# Side-chain changes in an antibody Fv against a Streptomyces DUF1828 protein

The target was a DUF1828 domain-containing protein from Streptomyces.

Target sequence: MPQQAGPASEGRASDADWEAPYYRVRAAGFQVLFLVEPDEAIEEVCNVDAEVHLADGSRWSSTIFTLAEVDRLMRSWEASGEAVSGQCFFCADGLIVRNPGIGSMVRVIAALVASGELDGVFRRIADPE

Starting Fv, with its heavy chain (HC) and light chain (LC) each numbered sequentially: VH: EVQLVQSGAEVKKPGESLRISCKGSGYDFTRYYTSWVRQMPGKGLEWMGRIALKDSEANYSPSFQGHVTLSADKSISTAYLQWSSLKASDTAIYYCARTPYEPALYFDSWGQGTLVTVSS VL: DIQMTQSPSSLSASVGDRVTITCRASQSVYGLVNWYQQKPGKAPKLLIYAADKQSSGVPSRFSGRLSGTDFTLTISSLQPEDFATYYCQQTFFDPPTFGQGTKVEIK

The two are predicted to dock like this:
Amino acid sequence: MPQQAGPASEGRASDADWEAPYYRVRAAGFQVLFLVEPDEAIEEVCNVDAEVHLADGSRWSSTIFTLAEVDRLMRSWEASGEAVSGQCFFCADGLIVRNPGIGSMVRVIAALVASGELDGVFRRIADPE
Amino acid sequence: EVQLVQSGAEVKKPGESLRISCKGSGYDFTRYYTSWVRQMPGKGLEWMGRIALKDSEANYSPSFQGHVTLSADKSISTAYLQWSSLKASDTAIYYCARTPYEPALYFDSWGQGTLVTVSS
Amino acid sequence: DIQMTQSPSSLSASVGDRVTITCRASQSVYGLVNWYQQKPGKAPKLLIYAADKQSSGVPSRFSGRLSGTDFTLTISSLQPEDFATYYCQQTFFDPPTFGQGTKVEIK
């Protein structure tokens, strides 16, 4: 079965498809690009780099983690010695969400866009020189 | 200060072509979309499409795709809505509206409307 | 396309009344709903954007609220100039879609 947009019930602007190396979700006023593997189960994604592209041409980035993934990472760092042997988690442009999956992450991103809070959570990507 | 001024009312016959205009002033026209909205007599509002003047990229409602053409002339801050062949069902008021590059895509300023009457 | 269903289709009210208009989206539009006022023979005017944000110059008696897929416009104390038709609009999905309108008339 192709991974192209589902039934027409979602409309054209909500189309999501894989365009290597990104999984792209298109809304009317912005797009979200997720850097995922083509064979990754998108409903289970828990640690992903994301970009939000706004209509004005600005681009914004974050690394999105589930809370469970943060816990898993901190435990693994106890063994490796990273991040003060797992005593902390820090990521300058990180966003922690409760639920895995691209759909859940898009819901969070859409809410941040609607509230005007995107620029307080995502980091602006500099335009090419 | 911000104004969108539309061309005057039109009376046409089915099959004729028509181009109506929307001239923006008091803002940098190239930093906004211009959207077009139809209101049939006694009916509500229908989005027809938008054009980004910066690169003349247009997005159309499926209901109007292939029936109308959106274009713009940035040198005179003007957007256009055009039909190659009008139908009687095109009788309506047509509004242009300024749409900032904001995620909510709201229409913050509107033209006064252009009445188009198509009858034999 | 996303259907935006307004209720009621019309209402009669007196000056000073509290008026609430509801708009329901056929699926989540994530708070990207705008509200417009249109008086007879005039262009629409933006009142509320992104569910609850007031456009510049709009009187404070106009407010918006979101609960799930239900959006409400409230006029806390209706004034003579508020008799008009009100439209909601979702803009998360293309094509943006308007509700069918709610006509507010003098009782």

All structures and effects on binding described here were computed, not measured.

## Step 1. HC Leu105→Glu and LC Leu32→Tyr

Predicted binding was weaker with these changes. HC Leu105 had rested against target Ala28 and Gly29, and LC Leu32 against target Ala114. The variant could not be placed reliably, but a carboxylate and a bulky ring may have suited these small, uncharged residues poorly. The starting design remained the template.

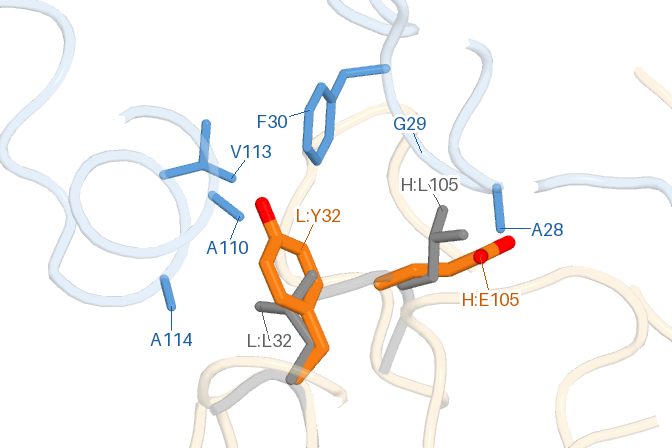
LC Leu32→Tyr and HC Leu105→Glu are overlaid on the template pose near target Ala28, Gly29 and Ala114, with old side chains gray, new ones orange and target residues blue. Throughout, dashed lines are the polar contacts of just the one model drawn; the description keeps to bonds found in a majority of the models.

## Step 2. HC Leu105→Gln and LC Phe92→Leu

This pair gave a poorer predicted binder. LC Phe92 had packed against target Ala27 and Phe30 while forming a backbone hydrogen bond with Ala28. No dependable pose emerged; losing the ring, making HC position 105 polar, or both could have been responsible.

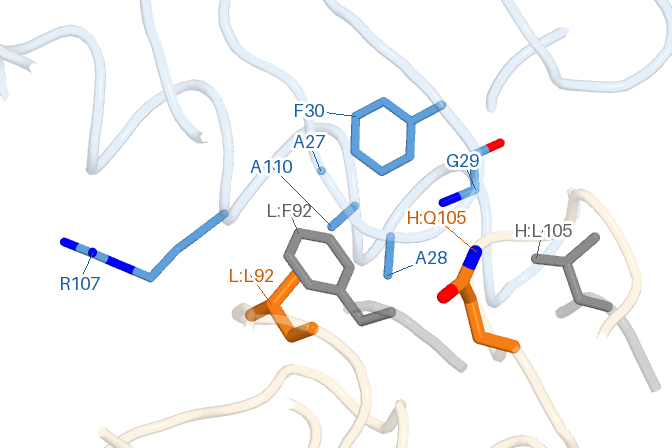
LC Phe92→Leu and HC Leu105→Gln are shown with target Ala27, Ala28, Gly29 and Phe30.

## Step 3. LC Leu32→Gly and LC Lys53→Leu

The predicted effect was negative. Glycine removed the side chain that had met target Ala114, whereas LC Lys53 had only grazed target Ala114 and Ser115. Lost nonpolar packing was a plausible cost, although the variant's placement was uncertain.

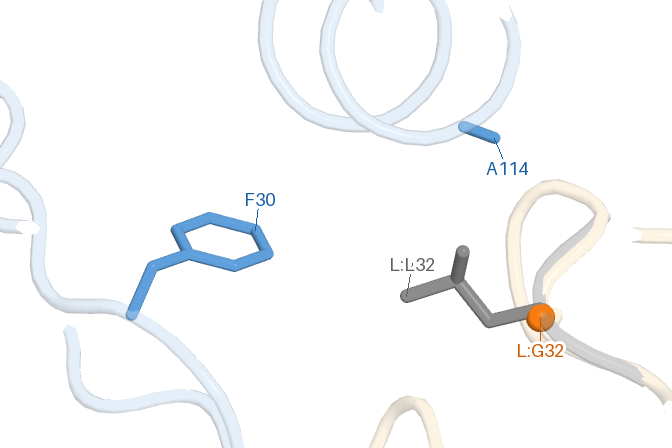
LC Leu32→Gly is overlaid on the template pose beside target Phe30 and Ala114.

## Step 4. HC Glu57→Asp and HC Pro103→Thr

Predicted binding was much stronger, and this variant became the template. HC position 57 had no stable target contact before or after. HC Pro103 had packed against target Val113, while threonine only brushed Val113 and Ala114.

The pose shifted, bringing LC Tyr30 to target Gly103 and HC Glu102 against target Asp56, despite their like charges in the latter pair. HC Arg50 lost its hydrogen bond to target Ala28, and LC Tyr30 and Leu32 left target Ala110 and Ala114, respectively. Replacing proline may have let CDR-H3 settle differently, but the contacts did not explain so large a gain.

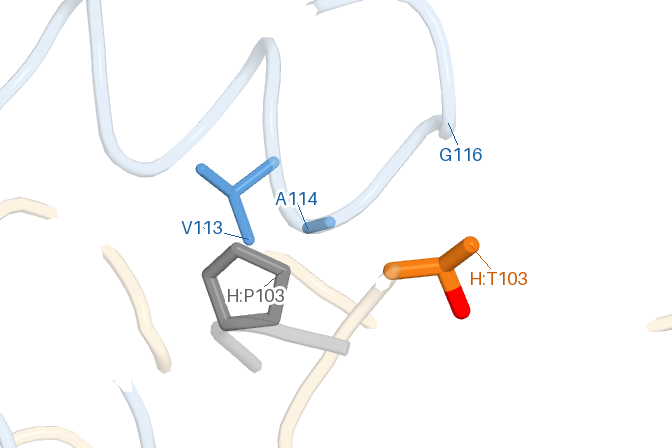
HC Pro103→Thr is shown near target Val113, Ala114 and Gly116, with the earlier binder laid onto the new pose.

## Step 5. HC Tyr101→Ala and HC Tyr106→Ile

The result was a better predicted binder, and both changes were carried forward. HC Tyr101 had lain against target Ala55 and Asp56, whereas alanine just reached Ala55. HC Ile106 turned a marginal contact with target Ala114 into packing, and LC Tyr49 gained contact with target Ser115. Shedding two large rings may have let the Fv sit more snugly against this helix.

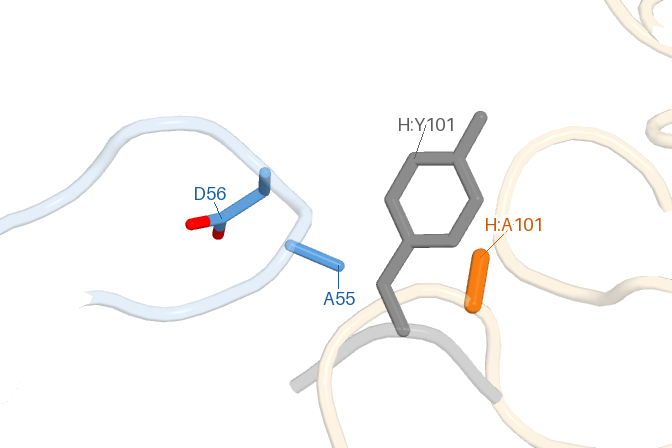
HC Tyr101→Ala is shown with target Ala55 and Asp56.

## Step 6. LC Gln27→Trp and LC Leu32→Trp

The two tryptophans made predicted binding much weaker. In the template, LC Gln27 lay against target Arg12 and Ala13 and hydrogen-bonded to the Ala13 backbone, while LC Leu32 now sat against target Phe30 and Ala110. The variant had no reliable pose. Indole rings could have disrupted the polar contact or crowded the leucine's site.

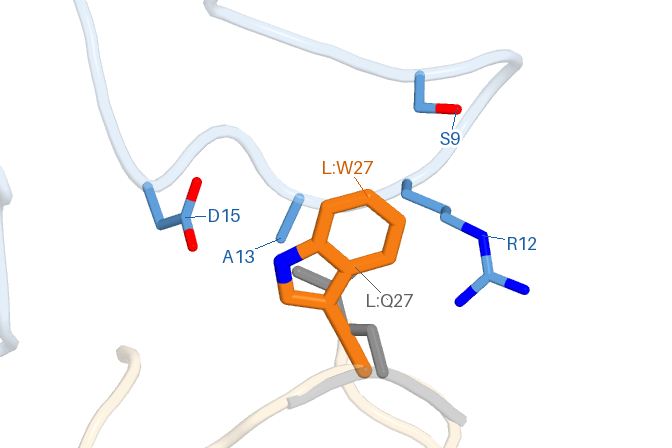
LC Gln27→Trp is overlaid on the template pose near target Arg12, Ala13 and Asp15.

## Step 7. LC Gly31→Met and LC Phe93→His

The predicted effect was strongly negative. LC Met31 packed against target Arg107, which glycine had hardly reached, and LC Tyr30 joined it there. However, LC His93 gave up the phenylalanine's contacts with target Ala13 and Asp15 and merely skimmed Ala28. HC Ile106 also left target Ala114, and LC Gln27 lost its target Arg12 contact and Ala13 hydrogen bond. These losses apparently outweighed the new packing.

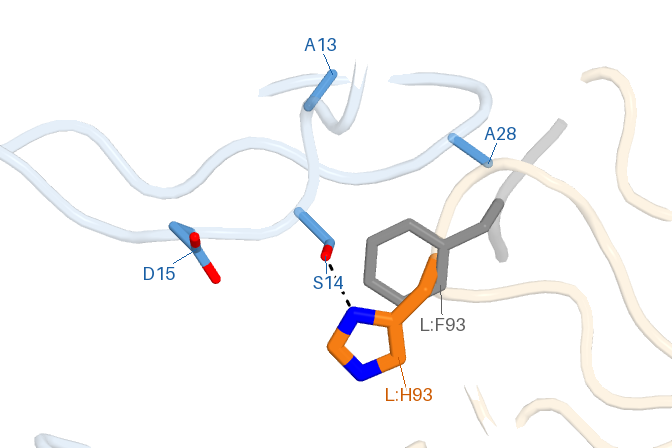
LC Phe93→His is shown with target Ala13, Ser14, Asp15 and Ala28.

## Step 8. LC Leu32→Met and LC Asp94→Phe

Predicted binding was essentially unchanged, so the template was kept. LC Met32 retained target Ala110 and exchanged Phe30 for Ala111, while LC Phe94 met target Ala28 as aspartate had. HC Arg50 regained its bond to target Ala28, and LC Phe92 added target Val25 and Ala110. These gains may have been offset as LC Gln27 and Tyr30 lost interactions with target Arg12, Ala13 and Asp15.

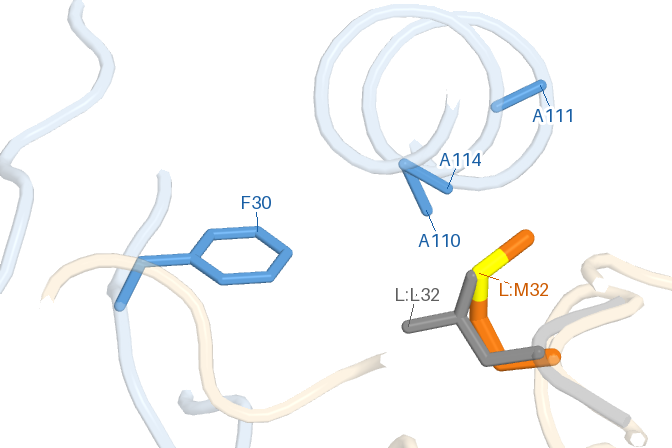
LC Leu32→Met is shown among target Phe30, Ala110, Ala111 and Ala114.

## Step 9. HC Ala104→Glu and LC Leu32→Tyr

This variant was a much poorer predicted binder. It adopted a different pose, in which HC Glu104 had no lasting contact, whereas alanine had packed against target Ala114. LC Tyr32 lay against target Gly103 instead of Phe30 and Ala110. The nonpolar helix face probably accommodated the added charge, the added bulk, or both poorly.

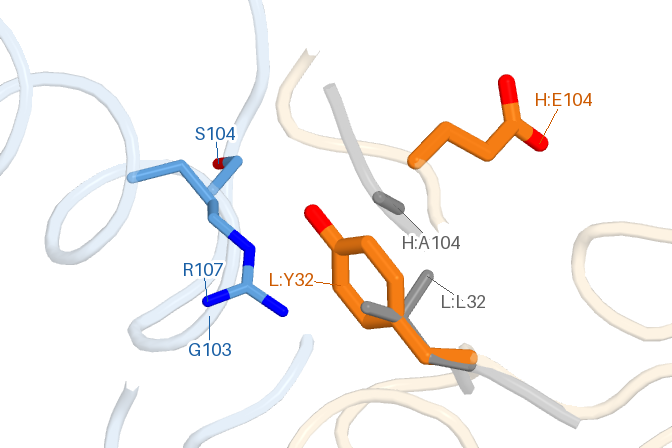
LC Leu32→Tyr and HC Ala104→Glu are shown with target Gly103, Ser104 and Arg107, with the template laid onto the variant's pose.

## Step 10. LC Tyr30→Pro and LC Leu32→Ile

Much weaker predicted binding followed. LC Tyr30 had hydrogen-bonded to target Asp15 and packed against Asp15, Gly103 and Val106. Proline lacks that reach and hydroxyl, and β-branched isoleucine may have fitted target Phe30 and Ala110 less well than leucine. Without a trustworthy pose, both explanations remained tentative.

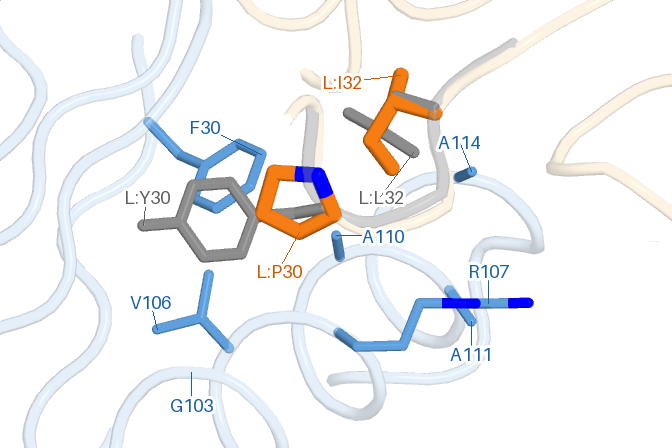
LC Tyr30→Pro and LC Leu32→Ile are overlaid on the template pose near target Phe30, Gly103, Val106 and Ala110.

## Step 11. LC Gly31→Glu and LC Phe92→Thr

These changes had a large negative predicted effect. LC Phe92 had covered target Arg26, Ala27 and Val106 beside its backbone bond to Ala28, a span probably too wide for threonine. LC Gly31 had been close to target Arg107, but the variant's pose was too uncertain to show whether glutamate formed a salt bridge.

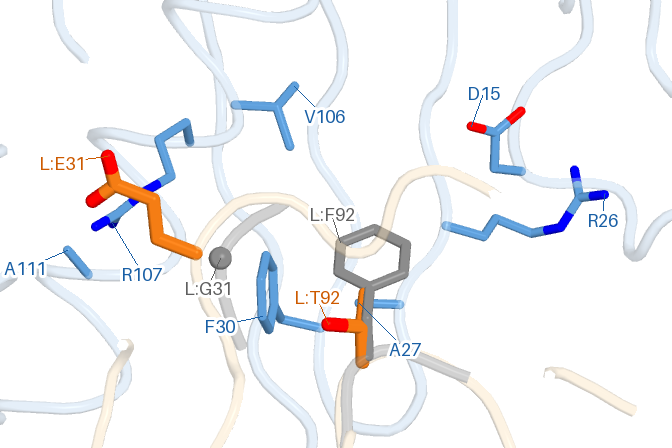
LC Phe92→Thr and LC Gly31→Glu are overlaid on the template pose near target Arg26, Ala27, Val106 and Arg107.

## Step 12. HC Ile106→Val and LC Lys53→Tyr

Predicted binding was weaker than for the template. LC Tyr53 kept the lysine's contact with target Ser115 and added Ala111. HC Val106, one carbon smaller than isoleucine, scarcely reached target Ala114. That loosened packing may have mattered more than the tyrosine's wider coverage.

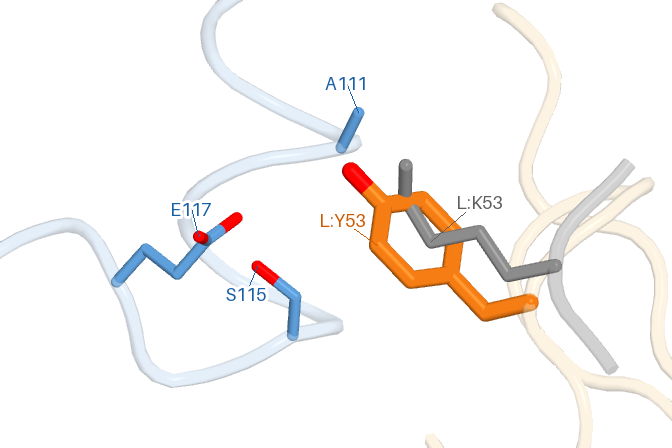
LC Lys53→Tyr is shown with target Ala111, Ser115 and Glu117.

## Step 13. HC Ala101→Tyr and LC Phe92→Trp

The pair produced a far poorer predicted binder. It could not be positioned with confidence. HC Tyr101 restored a ring removed in step 5, near target Ala55. Tryptophan may have been too large for the LC Phe92 site at target Arg26, Ala27 and Val106, straining the adjacent backbone bond.

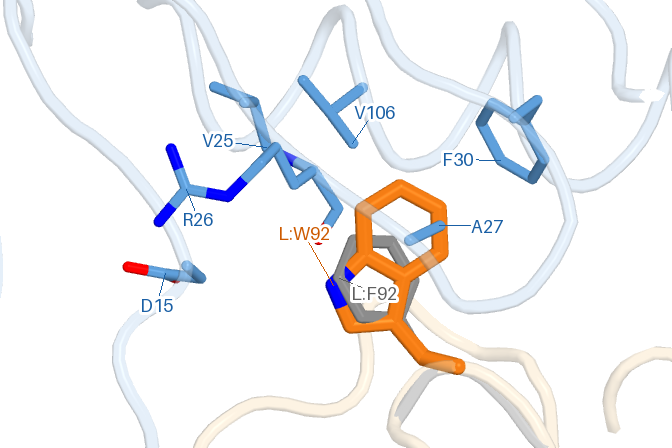
LC Phe92→Trp is overlaid on the template pose near target Arg26, Ala27, Phe30 and Val106.

## Step 14. HC Ala104→Ser and LC Tyr49→Glu

Predicted binding was far weaker. HC Ser104 did not maintain alanine's contact with target Ala114. The framework residue LC Tyr49 had covered target Ala114 and Ser115, but glutamate only brushed Ala114. Both changes added polarity around the same methyl group, suggesting that it favored nonpolar neighbors.

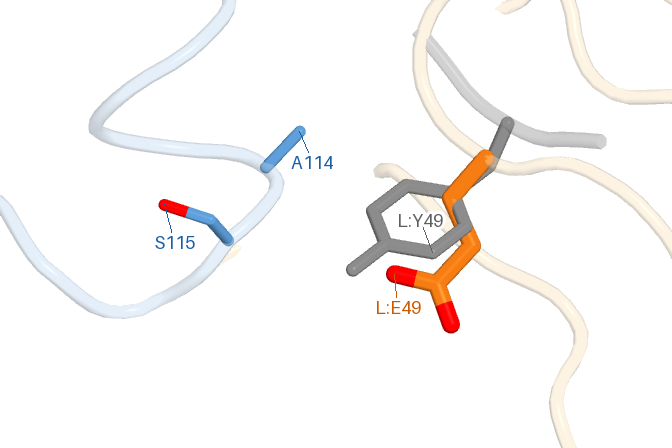
LC Tyr49→Glu is shown with target Ala114 and Ser115.

## Step 15. HC Thr103→Ser and LC Gly31→Ile

Here the predicted effect was negative. HC Thr103 packed against target Val113 in the template, whereas serine only grazed Val113 and Gly29. LC Ile31 extended glycine's faint contact into packing with target Arg107, Ala110 and Ala111. HC Tyr33 gained target Ala55, and LC Tyr30 traded packing at target Asp15 for Arg107, but LC Tyr49 lost target Ala114 and Ser115. As in step 7, a side chain at LC position 31 may have added local contact at the expense of the helix end.

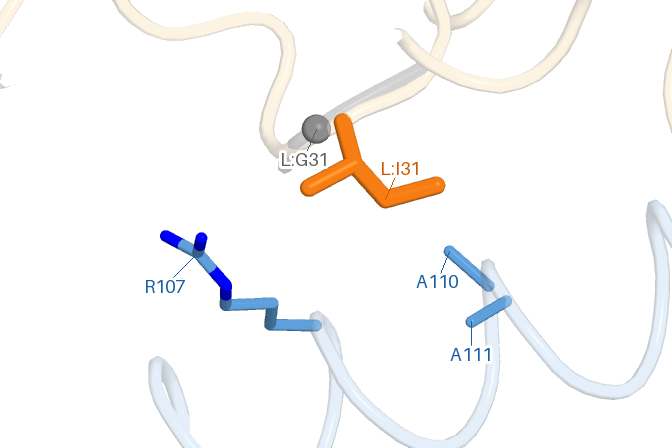
LC Gly31→Ile is shown with target Arg107, Ala110 and Ala111.

## Step 16. HC Tyr33→Phe and HC Ala52→Tyr

Predicted binding was stronger, and both changes were kept. Neither position had contacted the target consistently before. HC Phe33 now packed against target Ala55 and HC Tyr52 against target Asp56, while HC Ala101 gained a backbone hydrogen bond with target Ala55. LC Tyr30 also reached target Arg107. Enclosing the Ala55–Asp56 loop apparently outweighed the loss of contact between HC Thr103 and target Val113, and between LC Gln27 and target Ala13.

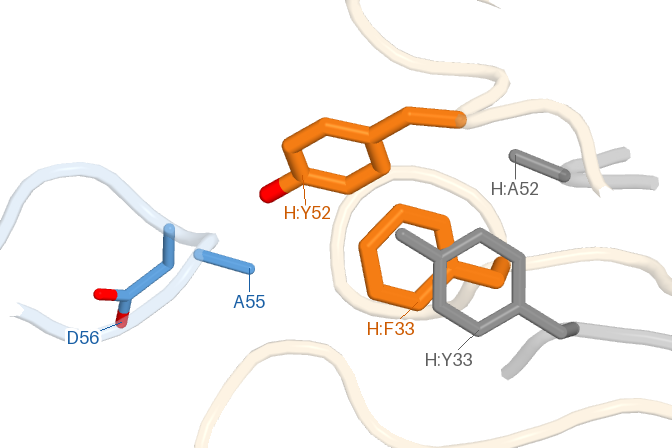
HC Ala52→Tyr and HC Tyr33→Phe are shown with target Ala55 and Asp56.

## Final design

The step 16 variant was the best overall and a far better predicted binder than the start, with a confidently modelled interface. It carried HC Tyr33→Phe, Ala52→Tyr, Glu57→Asp, Tyr101→Ala, Pro103→Thr and Tyr106→Ile, and an unchanged LC.

Final sequence: VH: EVQLVQSGAEVKKPGESLRISCKGSGYDFTRYFTSWVRQMPGKGLEWMGRIYLKDSDANYSPSFQGHVTLSADKSISTAYLQWSSLKASDTAIYYCARTPAETALIFDSWGQGTLVTVSS VL: DIQMTQSPSSLSASVGDRVTITCRASQSVYGLVNWYQQKPGKAPKLLIYAADKQSSGVPSRFSGRLSGTDFTLTISSLQPEDFATYYCQQTFFDPPTFGQGTKVEIK

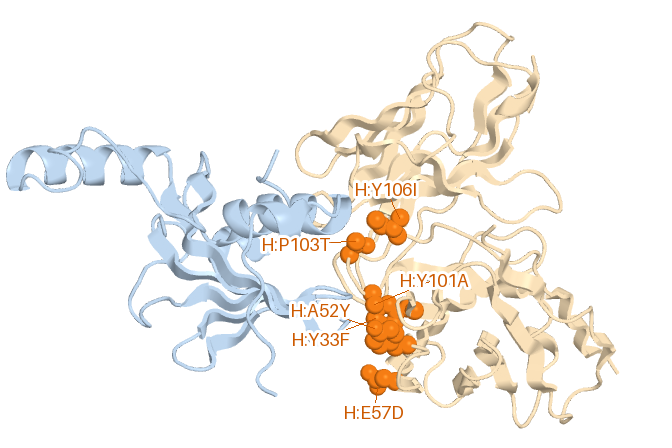
The final complex is shown with the target pale blue, the binder pale orange and side chains that differ from the start as orange spheres.

## What the predictions favored

Because changes came in pairs, preferences at single positions were inferred. Along the target helix, the predictions favored nonpolar packing: HC Ala104 and Ile106 against target Ala114, and the LC Tyr30 ring across target Gly103, Val106 and Arg107. LC position 32, at target Ala110, suited a medium hydrophobic side chain without β-branching, either leucine or methionine.

Around target Ala27 and Ala28, they favored LC Phe92, with its ring and backbone hydrogen bond, alongside nonpolar HC Leu105. LC Phe93 covered target Asp15, while LC position 94 tolerated aspartate or phenylalanine. At target Ala55 and Asp56, they favored aromatic rings at HC positions 33 and 52, and a small HC Ala101 bonding through its backbone. The largest predicted gain came with HC Thr103 and Asp57 and a shifted pose.

The predictions disfavored variants with polar residues at HC positions 104 or 105, a shorter side chain at HC 106, glutamate at LC 49, a ring or glycine at LC 32, or replacements of LC Tyr30, Gly31 or Phe92. Extra contacts elsewhere did not rescue later variants that loosened the packing around target Ala114.